# Designing a minibinder for 7,8-dihydroneopterin aldolase

The target is 7,8-dihydroneopterin aldolase from Actinomycetota: MAARQIIQGEPIVDTVFLRGIKVIARHGVLDLEKAIPQPFEIDLAVHGDFREAGQTDALDKAVDYSTLGSLAVEIATSRSFNLIEALAEAIAQVILSLSGVAEVEVTVRKMKAPVAFELDHAGVTMRRTLG

The starting design is a 94-residue minibinder: SLKEEFIARAEELAEGATTTRELAEAVEKAAIEVMGLEDDQKAVLKKDLDTFVARNPIYAGRELTPKEKRNFLKGLIMIGELFLQLVQEQRAAQ

All structures and binding effects here are computer predictions, not measurements.

## The binder's fourth helix

What happens to binding if we go with Phe83Trp? It is predicted to get weaker. Both rings rest against the target's Leu32, and although the binder's Val44 picks up a contact with target Asp31, the contacts don't explain the decline. The starting design remains the parent sequence, the best design so far and the basis for the next candidate.

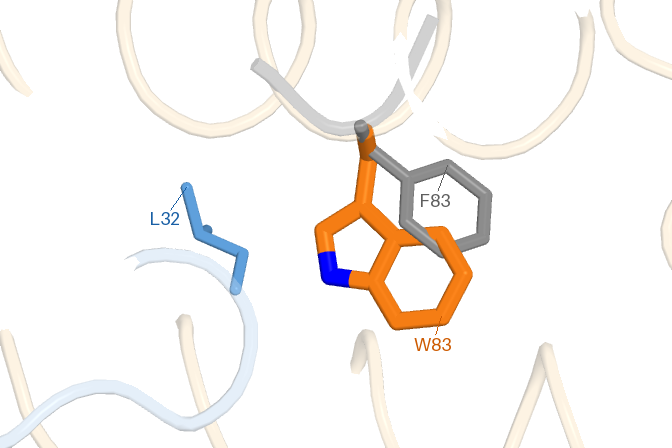
Phe83Trp beside target Leu32, with the old side chain in gray, the new one in orange and the target in blue. Here and below, any dashes link polar atoms that lie close in one sampled model; the discussion ignores those that don't recur across predictions.

In which direction does Met78Tyr shift affinity? Sharply upward, according to the prediction. Methionine touches only the target's Pro114, whereas tyrosine keeps that contact, reaches target Lys112 and forms a hydrogen bond with target Gln38. Aromatic rings sit well against proline and the hydrocarbon stem of lysine, which probably contributes to the gain. This candidate becomes the parent sequence.

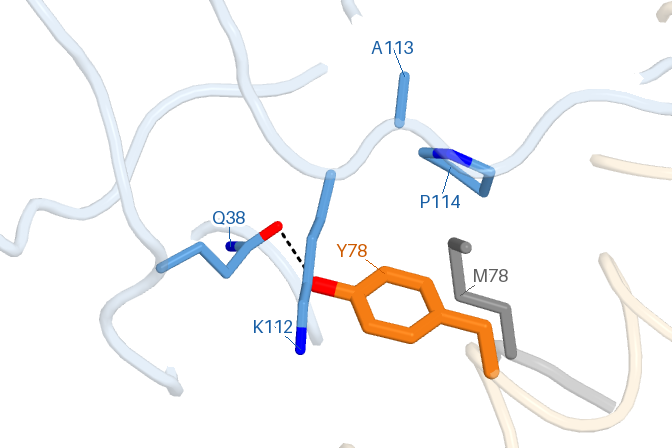
Met78Tyr with target Gln38, Lys112, Ala113 and Pro114.

Does Ile79Val make the complex less stable? Yes, the modelled association is much less stable. Isoleucine lies against both Leu30 and Pro114 of the target, bridging two loops. Valine, one carbon smaller, only grazes them and target Leu32, so it seems too short to fill the space.

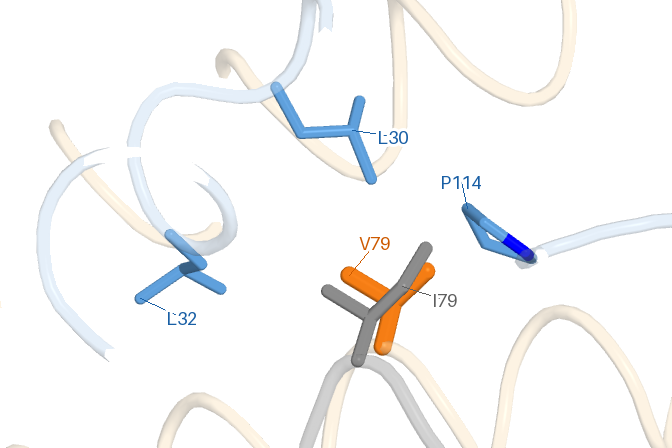
Ile79Val with target Leu30, Leu32 and Pro114.

With Tyr78 in place, does a Phe83Trp candidate outperform the parent sequence? No, its predicted binding is far worse. Tryptophan again meets only the target's Leu32, and binder Val44 again gains target Asp31, but now binder Leu82 also loses target Ile36. The larger ring may be unsettling its neighbours.

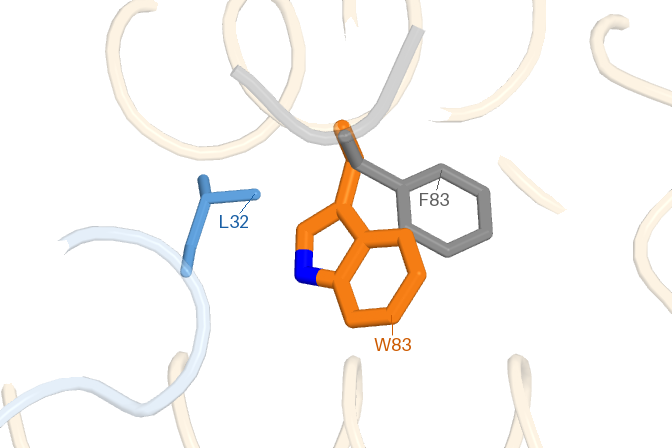
Phe83Trp in the Tyr78 design, next to target Leu32.

What does Tyr78Glu do to binding? It weakens it greatly in the prediction. The hydrogen bond to target Gln38 and the contact with target Lys112 vanish, and glutamate merely brushes the target's Ala113 and Pro114. No salt bridge forms with the lysine, so the charge appears to offer nothing in exchange for the ring.

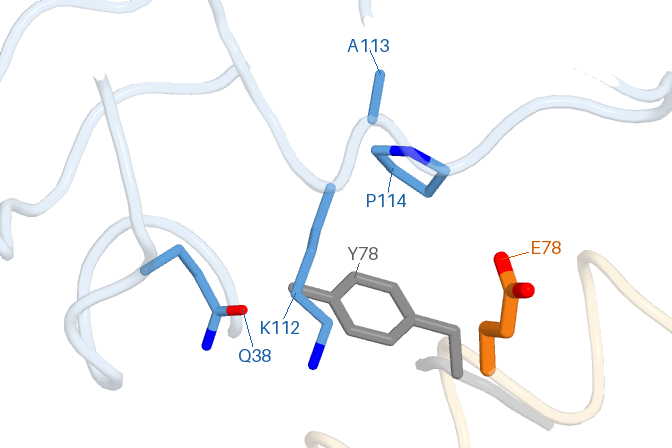
Tyr78Glu with target Gln38, Lys112, Ala113 and Pro114.

## Around the target's Asp31 and Ala116

Which way does Asn56Val move affinity? Predicted affinity drops. This position lies in a binder loop, and both side chains only skim the target's Ala116, so the contacts offer no explanation. One possibility is that the branched valine suits the loop's backbone less well than asparagine does.

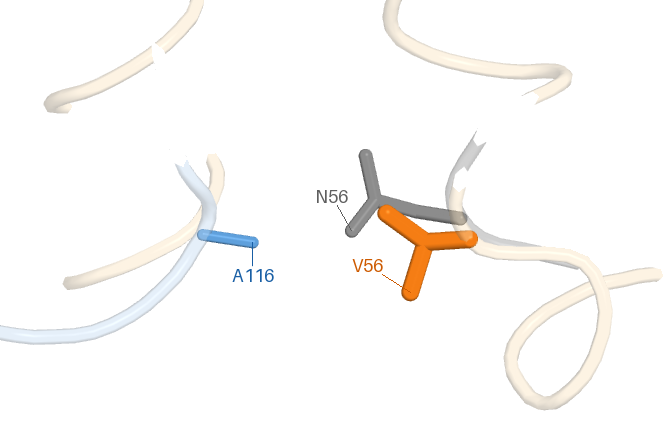
Asn56Val near target Ala116.

Does Asp48His destabilize the association? Yes, the computed effect is large. From the binder's third helix, aspartate nestles against target Leu30, Asp31 and Leu32 and hydrogen bonds to the backbone of the latter two. Histidine keeps only the Leu32 contact.

The disruption extends along the binder's helix: Lys47 loses its salt bridge to target Asp31, Thr51 leaves target Leu30, and Arg55 leaves target Val29. A new contact between binder Tyr78 and target Ala113 does not compensate.

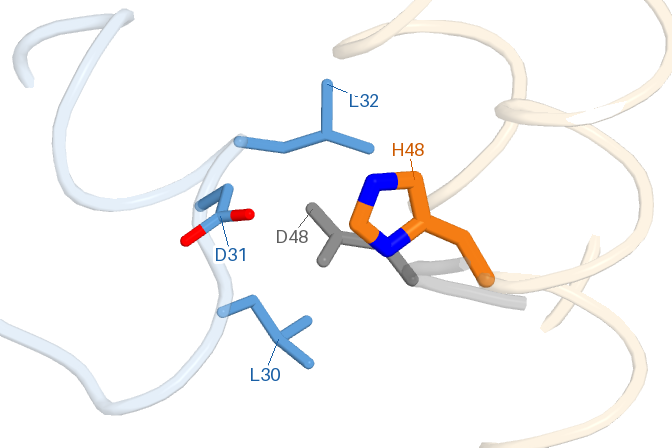
Asp48His with target Leu30, Asp31 and Leu32.

Is it fair to say that Asn71Leu beats the parent sequence? No, it is predicted to fall far short. Asparagine, on the binder's fourth helix, leans on the target's Phe117, while leucine meets target Glu118 instead. Trading an aromatic partner for a charged one is probably a poor bargain for a hydrophobic side chain.

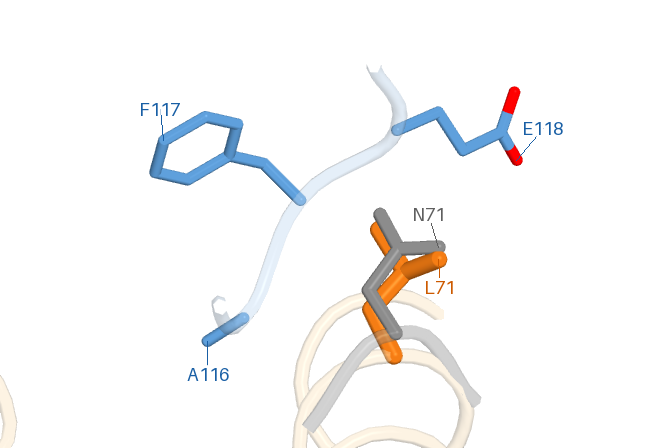
Asn71Leu with target Ala116, Phe117 and Glu118.

What happens if we go with Asp48Ala? Binding is expected to get much weaker. Alanine retains only the contact with target Leu32, and binder Tyr78 again picks up target Ala113. This time the other third-helix contacts survive, which points to the aspartate's own interactions as the important loss. Its backbone hydrogen bonds and close fit seem to outweigh any repulsion from the target's nearby Asp31.

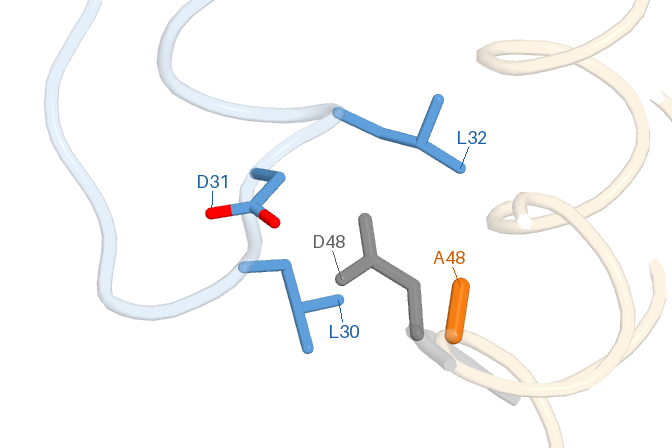
Asp48Ala with target Leu30, Asp31 and Leu32.

## The middle of the interface and its rim

Does Ile79Met send affinity up or down? The modelled affinity goes well down. Methionine holds on to target Leu30 but gives up target Pro114, and binder Leu82 parts from target Ile36. Hydrophobic character alone is apparently not enough here, and the branched shape of isoleucine may matter too.

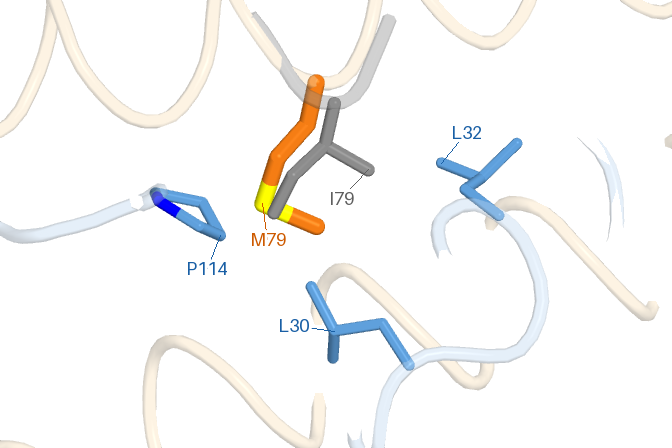
Ile79Met with target Leu30, Leu32 and Pro114.

Does Gly75Ala make the association less stable? No, it is predicted to become more stable. Glycine, in the binder's fourth helix, has only a glancing contact with target Val115, and alanine lightly touches both that residue and target Pro114. Binder Phe52 meanwhile loses target Ala116, so the contacts don't clearly explain the gain. Alanine favors a helix more than glycine does and may steady this segment. The mutation joins Tyr78 in the parent sequence.

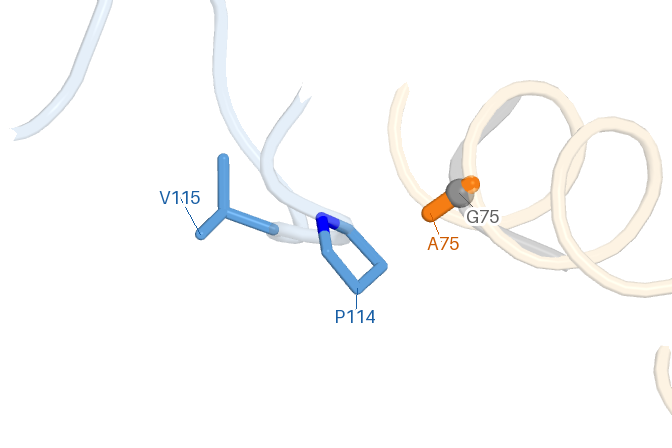
Gly75Ala with target Pro114 and Val115.

Does a Val44Leu candidate outperform this new parent sequence? No, it underperforms in the prediction. Valine, on the binder's third helix, sits against target Leu32, and leucine extends to target Asp31 as well. The extra contact puts a nonpolar group beside a charged residue, which may cost more than it earns.

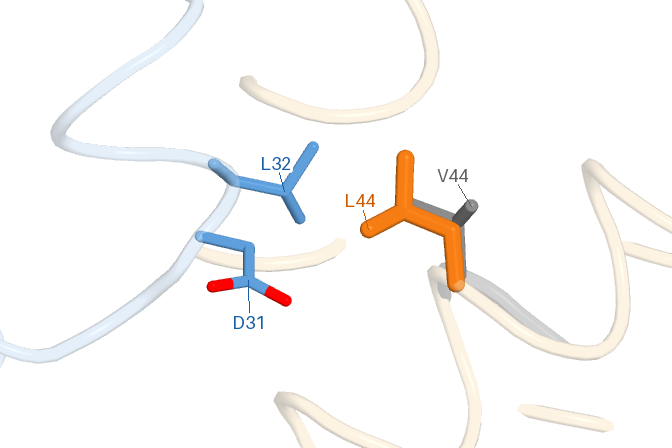
Val44Leu with target Asp31 and Leu32.

What becomes of binding with Lys67Glu? Nothing really, as predicted binding is roughly unchanged. Neither side chain makes a lasting contact with the target from this spot on the fourth helix, which likely explains why reversing the charge matters so little. The parent sequence keeps Lys67.

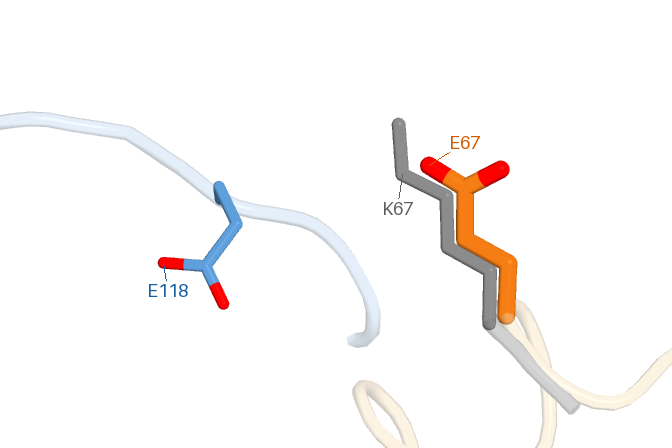
Lys67Glu with target Glu118.

## Facing the target's Leu32 and Pro114

In which direction does Ile79Trp push affinity? Steeply downward, in the model. Tryptophan keeps target Pro114 and reaches target Leu32, Glu33 and Gln38, while binder Asn71 gains target Glu118. However, position 79 lets go of target Leu30, and the binder's Val44 and Asp48 no longer press against target Leu32. The bulky ring seems to win its contacts by displacing better ones.

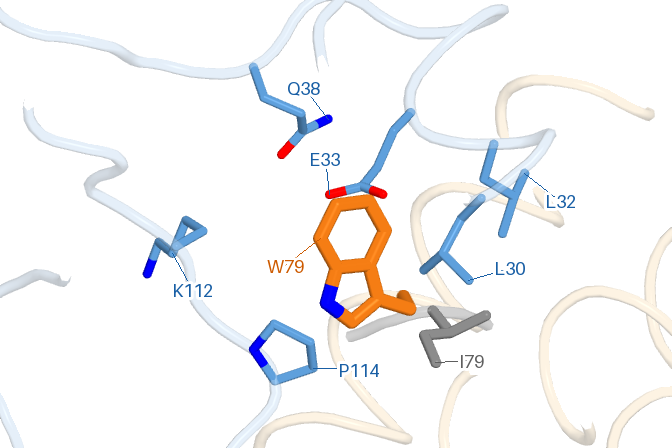
Ile79Trp with target Leu30, Leu32, Glu33, Gln38, Lys112 and Pro114.

Does Leu82Ile loosen the complex? Yes, the computed association is less stable. Isoleucine preserves leucine's contacts with target Leu32 and Ile36 and adds target Gln38, but binder Ile79 comes away from target Pro114. Branching close to the backbone may disturb that neighbour, which lies one turn away on the fourth helix.

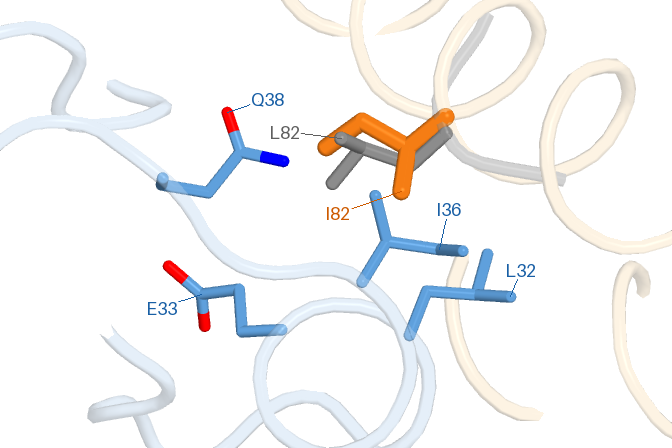
Leu82Ile with target Leu32, Glu33, Ile36 and Gln38.

Can we say that Asp48Tyr binds better than the parent sequence? No, it is predicted to bind far worse. Tyrosine touches only target Leu32 and forms neither backbone hydrogen bond. Binder Val44 also loses that leucine, and binder Lys47 separates from target Asp31, breaking their salt bridge. Histidine, alanine and tyrosine differ widely in size, yet all forfeit the same hydrogen bonds, which suggests a shared cause.

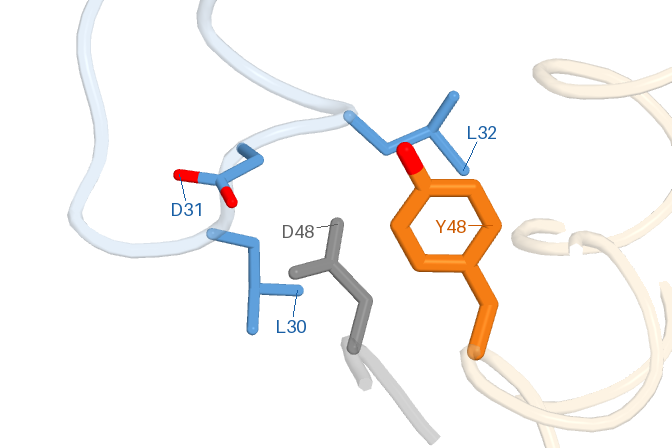
Asp48Tyr with target Leu30, Asp31 and Leu32.

How does binding respond to Phe52Leu? It gets much weaker in the prediction. From the third helix, phenylalanine covers the target's Pro114 and Val115. Leucine reaches only the proline, and binder Ile79 loses its own contact there. The broad ring is probably needed to span this stretch of the target's loop.

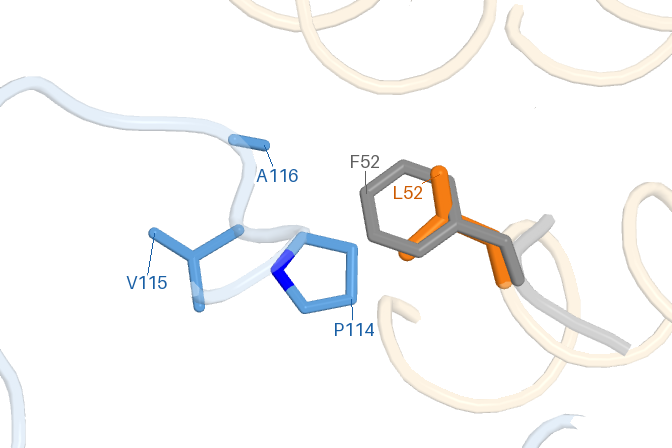
Phe52Leu with target Pro114, Val115 and Ala116.

## The interface as a whole

The best design is Met78Tyr + Gly75Ala, with a confidently modelled interface and far better predicted binding than the start: SLKEEFIARAEELAEGATTTRELAEAVEKAAIEVMGLEDDQKAVLKKDLDTFVARNPIYAGRELTPKEKRNFLKALIYIGELFLQLVQEQRAAQ

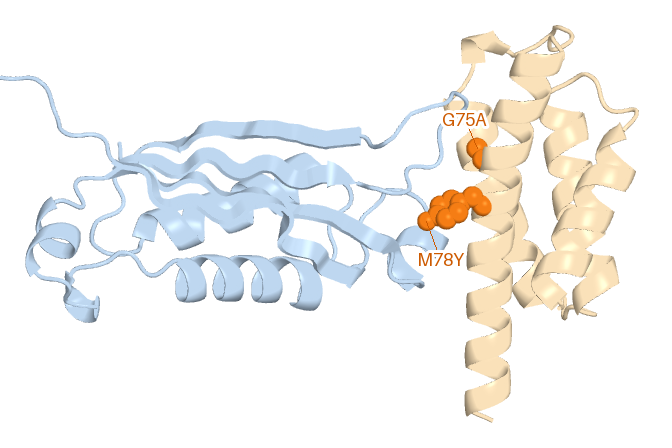
The final complex, with the target in pale blue, the binder in pale orange and the side chains from Met78Tyr + Gly75Ala as orange spheres.

The predictions favor a binder that fits closely over two largely hydrophobic stretches of the target, Val29 to Ile36 and Lys112 to Phe117. On the first, they favor aspartate at binder position 48 to hydrogen bond with the backbone, with Lys47 alongside pairing with target Asp31. The binder's Val44, Leu82 and Phe83 surround target Leu32, and each does better than the larger or differently branched replacement tried.

On the second stretch, the predictions favor aromatic rings against target Pro114, supplied by binder Phe52 and Tyr78. The tyrosine's hydrogen bond to target Gln38 is absent from the final model, so its packing may be the more durable contribution. Alanine is preferred to glycine at binder position 75, and asparagine to leucine at 71. Between the two stretches, binder position 79 calls for isoleucine, with smaller, unbranched and bulkier alternatives all faring far worse.

The changes to avoid, by these predictions, are removing the binder's Asp48, replacing its rings at 52 or 78, and adding bulk around target Leu32, even when a larger side chain reaches more of the target.